Designing a Minibinder for a Nuclear Transport Factor 2 Family Protein

A surface that mixes nonpolar side chains with charged ones poses a chemical problem: a binder must shield the former from water without leaving the latter buried and unpaired. The site considered here is such a surface, on a nuclear transport factor 2 family protein from a Gemmatimonadales bacterium. All structures and binding outcomes below are predicted by computation, and none is a laboratory measurement.

The target sequence is MKQRFPLRALNRPMLCALVACSGSGESGRRAFPPARPPDLPDMERTELAASFVGHYLGALERLLHDSVIVQPPKPDSARQGPAAIRYLTDLATHTEATESRLQPSVMTPEGPFVFEQGMWELKIGDRPRLGRYTLRWRQTPNGWKVVLWSWSTFN

The 79-residue starting binder is DLEKLIKKLEKIVEKYGKVNKYHANQIDDKVSLLIFFTSKKGKPLVVPLKIDLDDDDEDDVIKRFKKKLFKILEEDDNN

Folding the sequences together gives this model.
């Protein structure tokens, strides 16, 4: 019987203490200049793209907003909510990509949203395929979520 | 075993950036591995690797991983 116990190096919920101590109330000096730019969904984009490789479908479930709109290229129709999530999950499952990257060229923050456009590269077999994409991200209490994903035909 | 191999791969990545996480999906003896890291330029990147636990030799897996990692790093350096 072998029991190896690592330890109790728990995470560190120290963020709460920090916020509470700063407590300048909620009236907020949000009009102050930020010491650093707001976070962007850069790691989330990497995870979202990677969902098309290796059946990393949990990323889709975590990153897609419940009301997400998915717009594949015509003649396919847009889908919303659970149907859109199911469509993307099926697509990721049936796409046998070995590489998948979303490479933004434009990112426009706007309130709790970030609009992003760029090129989506999928490598299937030995062939890279490229398509244009648009993502709209929304900041939520549970992190960044995708509320819109649209893409063109891959060439 | 797989966990020890993944830790070896993460140590290799740590020479070139900060490892964020990994994801492994195993069906039978085949594993699809993703290692996520942040490069020294601050860009989030991922190295995908397929491993056959029955057929692959560990040293060959590490060599394949390094080739993919260095290709990804080279593309990151190209702007």
């Amino acid at each position: 019987m072998k029991q190896r116990f690592p330890l109790r190096a728990l995470n560190r919920p120290m963020l709460c203490a920090l916020v509470a101590c700063s407590g300048s109330g909620e009236s907020g000096r949000r009009a102050f200049p930020p010491a650093r730019p707001p976070d962007l969904p850069d790691m989330e984009r990497t995870e979202l793209a990677a969902s098309f490789v290796g059946h990393y479908l949990g990323a889709l479930e975590r990153l897609l907003h419940d009301s997400v709109i998915v717009q594949p290229p015509k003649p396919d129709s847009a889908r919303q909510g659970p149907a859109a999530i199911r469509y993307l999950t099926d697509l990721a499952t049936h796409t046998e990509a070995t590489e998948s990257r979303l490479q933004p060229s434009v990112m426009t923050p706007e309130g709790p949203f970030v609009f992003e456009q760029g090129m989506w590269e999928l490598k299937i077999g030995d062939r890279p395929r490229l398509g244009r994409y648009t993502l709209r991200w929304r900041q939520t209490p549970n992190g960044w979520k995708v509320v819109l994903w649209s893409w063109s035909t891959f060439n | 075993d797989l966990e020890k191999l993944i830790k070896k791969l993460e140590k290799i990545v740590e020479k070139y950036g900060k490892v964020n996480k990994y994801h492994a999906n195993q069906i039978d003896d085949k594993v699809s591995l993703l290692i996520f890291f942040t490069s020294k330029k601050g860009k989030p990147l991922v190295v995908p690797l397929k491993i056959d636990l029955d057929d692959d030799d560990e040293d060959d897996v590490i060599k394949r991983f390094k080739k993919k990692l260095f290709k990804i790093l080279e593309e990151d350096d190209n702007n």

The binder presents three strands and its second helix to the target. Strands 1 and 2 meet the target's M43, T46, E47, A50 and the loop from V53 to Y56, strand 3 lies against D42, M43 and T46, and helix 2 reaches R101. Each variant is made from, and compared with, the working design, meaning the best one so far.

The first variant carries F37K, on binder strand 2, where the phenylalanine has no steady target contact. Predicted affinity falls sharply, and no reliable bound arrangement emerges. Lost contacts cannot explain this. The ring may support the binder's own fold, a job that a charged lysine would do poorly.

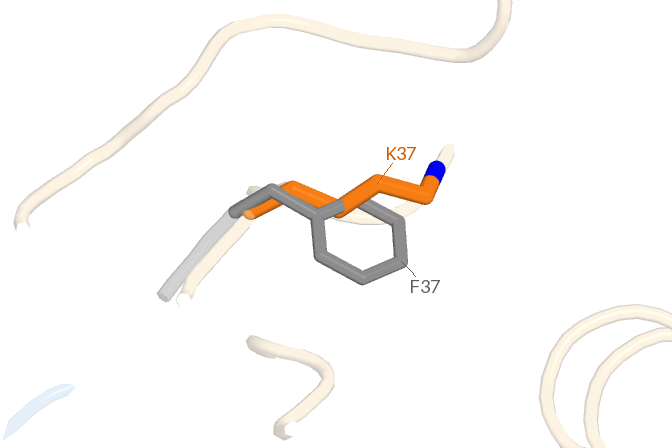
F37K is overlaid on the earlier pose, with the old side chain gray, the new one orange, and no target residue (blue in these close-ups) near enough to draw. Throughout, dashed lines are the polar contacts of just the one model drawn; some don't hold up in repeat predictions, and the text doesn't count them.

On the same strand, L34F replaces a leucine that rests against the target's V53 and Y56. This variant is predicted to bind far more weakly, and its placement is uncertain. Both side chains are hydrophobic, so the likely fault is shape: a rigid ring may not fit where leucine does.

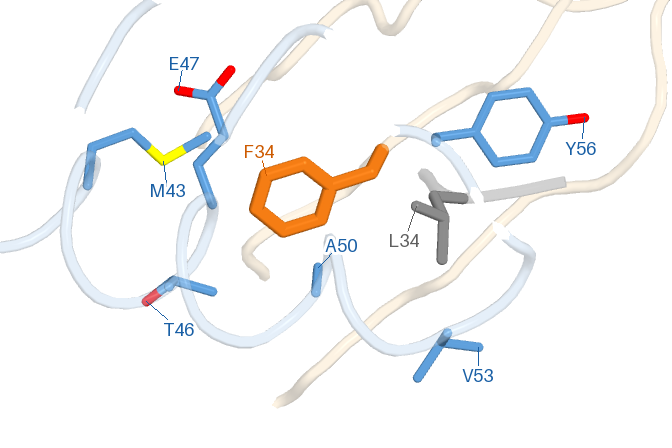
L34F is shown with target residues M43, T46, E47, A50, V53 and Y56.

In helix 2, E75F replaces a glutamate that forms a salt bridge with the target's R101. Predicted affinity is about the same. The binder shifts and F75 lies against the target's Q103, perhaps compensating for the lost ion pair. The working design keeps E75.

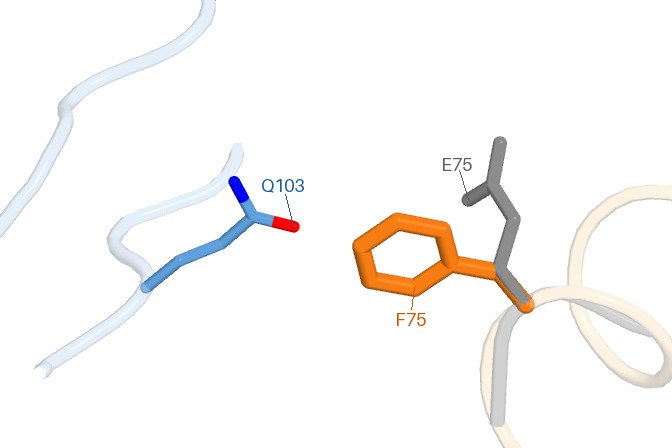
E75F is shown with target Q103, the old binder overlaid on the new pose.

L45R alters a strand 3 leucine that only grazes the target's T46. The variant comes out behind in the prediction, with no dependable pose. So slight a contact hardly accounts for the loss; a nonpolar side chain here may help hold the strand in place within the binder.

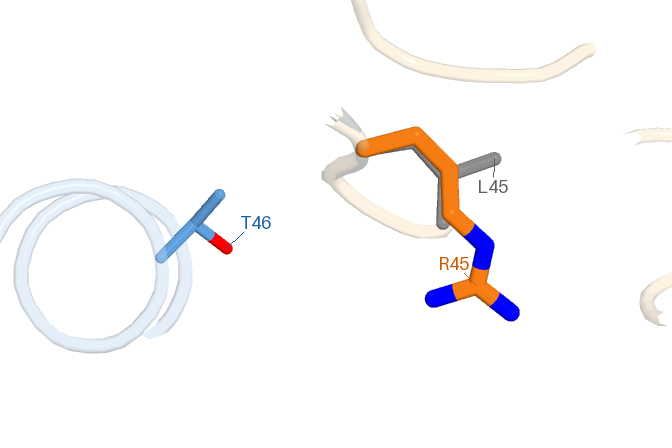
L45R is overlaid on the earlier pose, beside target T46.

The next variant combines F36K with L45S. The binder's F36, on strand 2, nestles against the target's T46, E47, A50 and Y56, while L45 brushes T46. Predicted affinity drops steeply, and the complex cannot be modelled with confidence. Both replacements remove nonpolar surface, and either or both could be responsible.

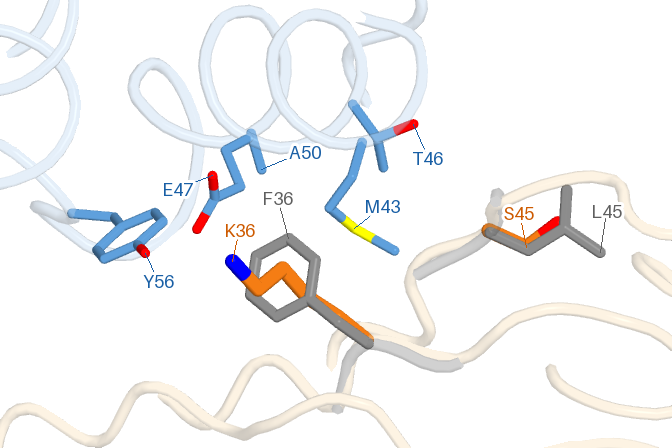
F36K and L45S are overlaid on the earlier pose, with target M43, T46, E47, A50 and Y56.

F36H changes that same phenylalanine alone, putting histidine in place of its contacts with T46, E47, A50 and Y56. The variant is predicted to bind much more weakly and has no trustworthy pose. Aromatic character alone is evidently insufficient: histidine is smaller and more polar, and probably covers this patch less well.

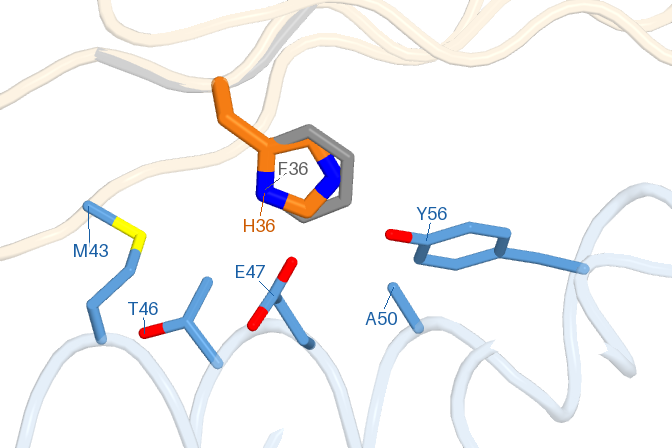
F36H is overlaid on the earlier pose, with target M43, T46, E47, A50 and Y56.

N20I and E75D are made together. N20, on binder strand 1, touches the target's M43, and E75 pairs with R101. Predicted affinity rises greatly, and both replacements enter the working design. In a shifted pose, I20 still meets M43, D75 keeps the salt bridge, and the binder's K71 no longer sits near the like-charged target K123. Isoleucine plausibly suits methionine better than a polar amide does, and reduced repulsion may help, but neither replacement can be credited alone.

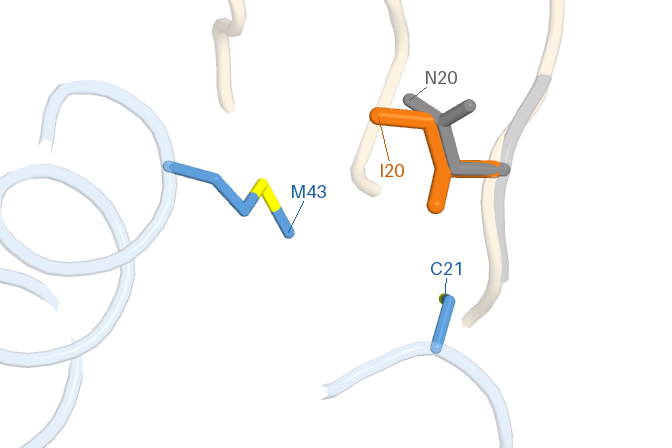
N20I is shown with target C21 and M43, the old binder overlaid on the new pose.

K50Q replaces a strand 3 lysine in marginal contact with the target's E96. The variant comes out ahead in the prediction and becomes the working design. Q50 settles against the target's T98. As the pose adjusts, binder L34 gains contact with target A50, binder K68 forms a salt bridge with target E99, and binder S32 leaves target G54. The benefit may come from this reseating as much as from the neutral amide itself.

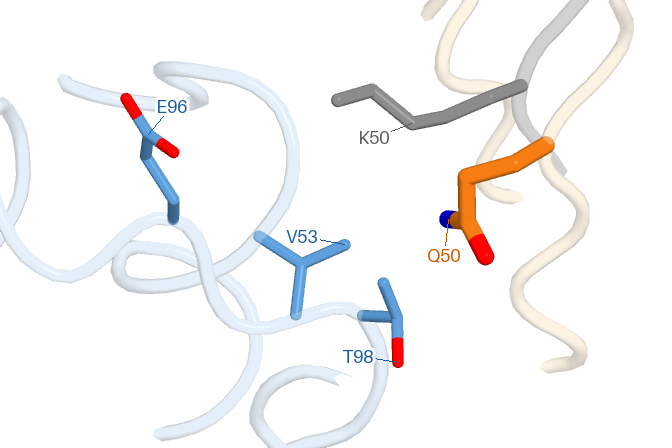
K50Q is shown with target V53, E96 and T98.

D57S changes a binder loop aspartate that has no lasting contact with the target. Predicted affinity holds level, so the replacement is not kept. Although the pose moves, serine also finds no partner, suggesting that this charge matters little to binding.

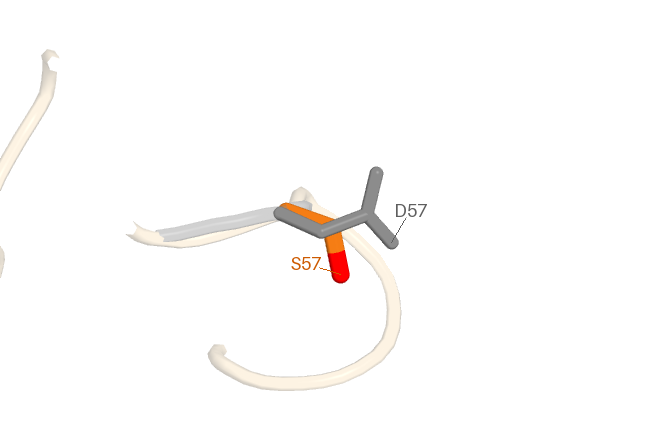
D57S is shown with the old binder overlaid on the new pose and no target residue within drawing range.

Nearby, D55V replaces another loop aspartate without a steady target partner. The prediction again shows little difference, and D55 stays. The binder shifts, but valine makes no persistent contact, so its nonpolar surface probably goes unused.

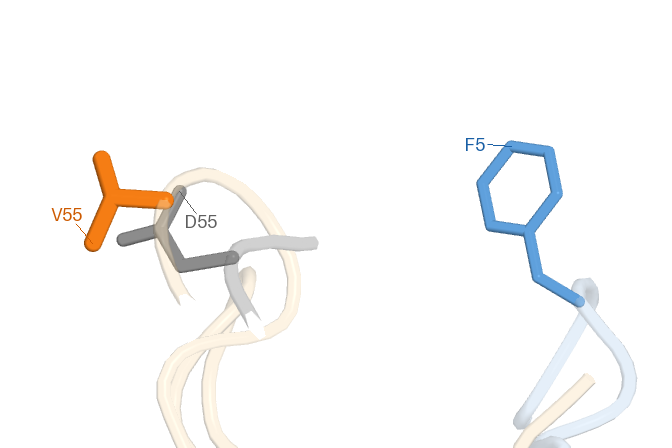
D55V is shown with target F5.

On strand 1, A24E replaces an alanine that does not consistently touch the target. The variant draws level in the prediction and is set aside. In the altered pose, E24 skims the target's R12 and C16, apparently too lightly to form a useful ion pair with the arginine.

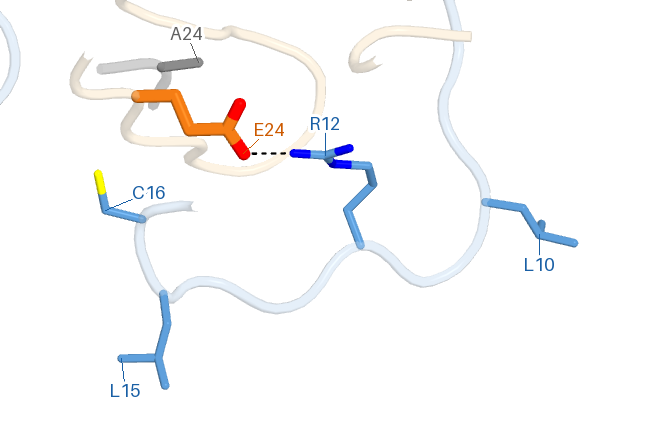
A24E is shown with target L10, R12, L15 and C16.

A24F puts a large ring in place of the same unengaged alanine. Predicted binding is essentially unchanged, and A24 remains. The pose shifts without giving F24 a steady contact. Tolerance of both charge and bulk suggests that this position lies outside the tightly fitted interface.

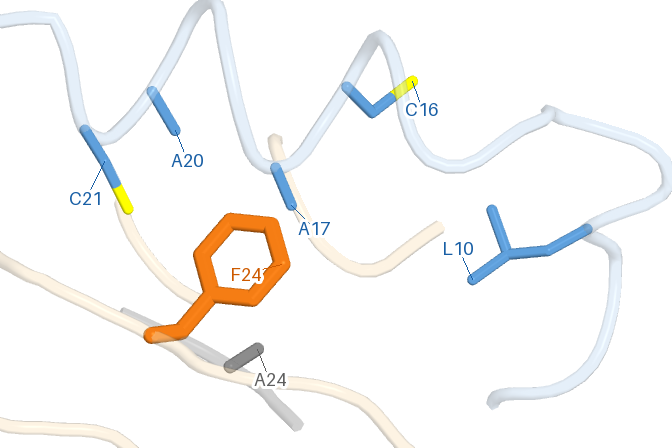
A24F is shown with target L10, C16, A17, A20 and C21.

Y22G and D55G remove side chains from binder strand 1 and the loop, neither in steady contact with the target. Predicted affinity scarcely moves, and the pair is not adopted. In a shifted pose, G22 grazes the target's A17 and L18, G55 grazes its R4, and binder L5 and I51 meet target F5. These contacts near the target's N terminus may be too loose to help, or may be offset by glycine's flexibility.

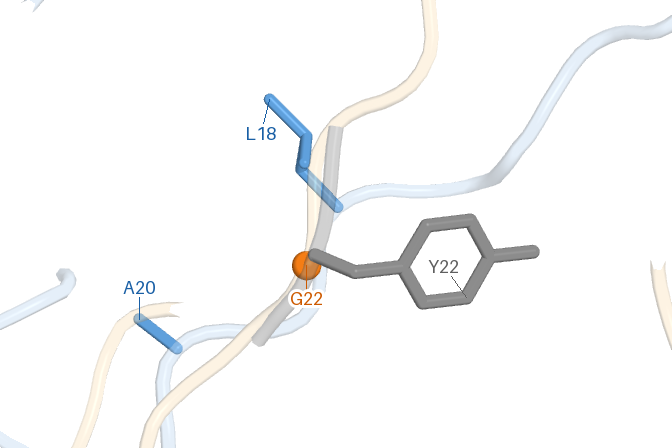
Y22G is shown with target L18 and A20.

E58Q neutralizes a helix 2 glutamate with no regular target partner. The variant is predicted to bind about as tightly, leaving the working design as it is. Q58 stays unengaged, while a change of pose brings binder Q26 against target F5. Once more, contact with that end of the target brings no evident gain.

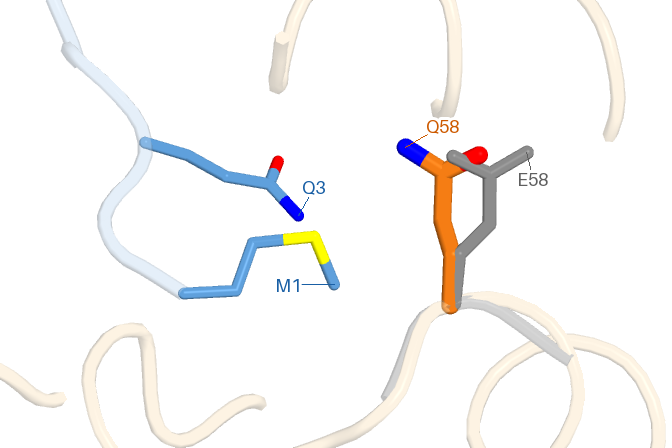
E58Q is shown with target M1 and Q3, the old binder overlaid on the new pose.

P48T replaces a strand 3 proline that leans on the target's E99. Predicted affinity rises, and the working design takes up the threonine. With the binder repositioned, T48 contacts the target's V53 and hydrogen-bonds to the backbone of its T98. Threonine probably suits this spot because it offers both a methyl group for packing and hydrogen-bond donors that proline lacks.

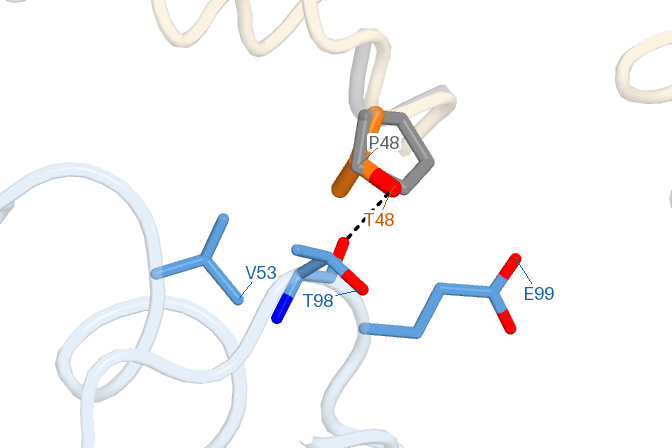
P48T is shown with target V53, T98 and E99.

D75N removes the charge from the binder aspartate paired with target R101. The prediction is about even, and D75 is retained. The pose shifts and N75 keeps only a faint contact with the arginine. Together with E75F, this suggests that the salt bridge is dispensable.

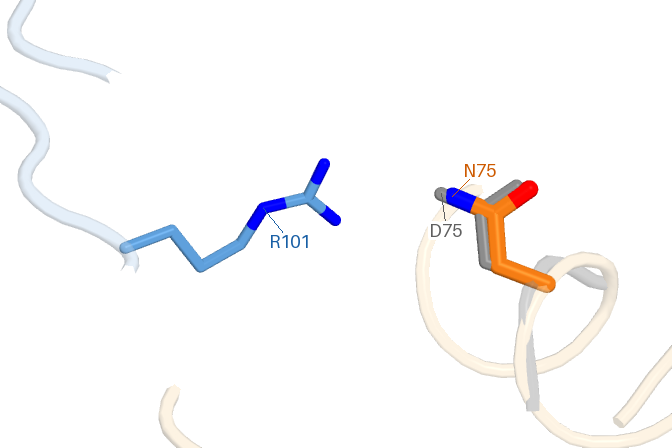
D75N is shown with target R101, the old binder overlaid on the new pose.

N25Q is combined with F36V. N25, on binder strand 1, lies against the target's G54 and H55, and F36 now contacts M43, T46, E47, A50 and Y56. The variant falls far behind in the prediction, without a credible pose, and is discarded. Valine may leave the phenylalanine's space underfilled, consistent with F36H, but the longer glutamine could also disturb the fit against the target loop.

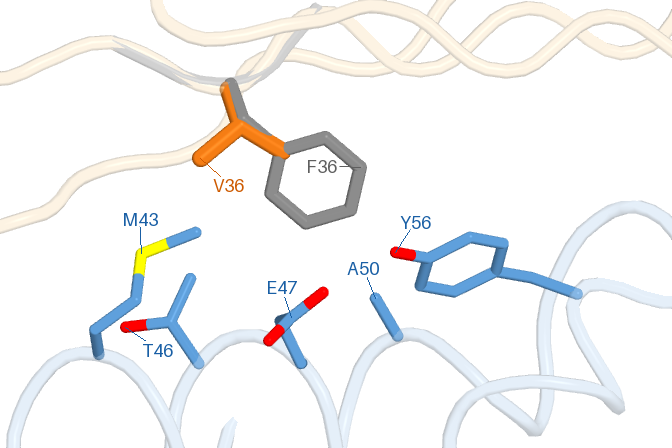
F36V is overlaid on the earlier pose, with target M43, T46, E47, A50 and Y56.

The best design overall carries N20I, P48T, K50Q and E75D. It is predicted to bind far more tightly than the starting binder, with a confidently modelled interface.

Its sequence is DLEKLIKKLEKIVEKYGKVIKYHANQIDDKVSLLIFFTSKKGKPLVVTLQIDLDDDDEDDVIKRFKKKLFKILEDDDNN

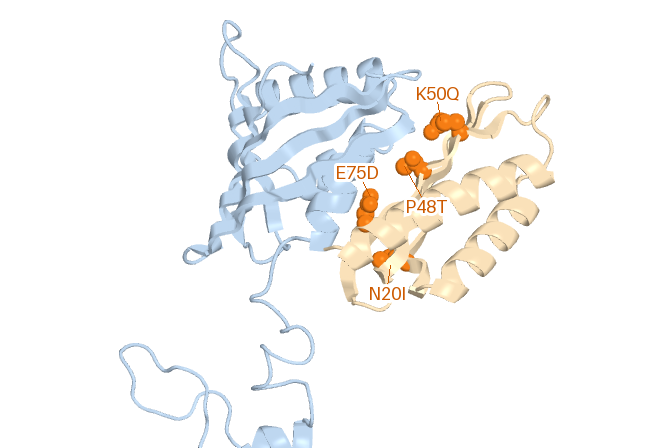
The final complex shows the target in pale blue, the binder in pale orange, and side chains that differ from the start as orange spheres.

For this target, the predictions favor a closely fitted nonpolar center: phenylalanine at binder position 36 across the target's helix and Y56, and leucine at 34 against A50, V53 and Y56. Isoleucine at 20 meets M43, though its benefit is seen only together with D75. Along strand 3, neutral polar side chains are preferred near the target's T98, with threonine at 48 and glutamine at 50. The binder's K21, H23, P44 and V46 and the salt bridge from K68 also contribute contacts, but are untested, and N25 is never changed alone.

The predictions argue against a ring at binder position 34, a smaller or more polar residue at 36, and positive charge at 37 or 45, where hydrophobic residues may support the fold. Position 75 tolerates losing its charge, and the replacements tried at 22, 24, 55, 57 and 58 offer no predicted advantage.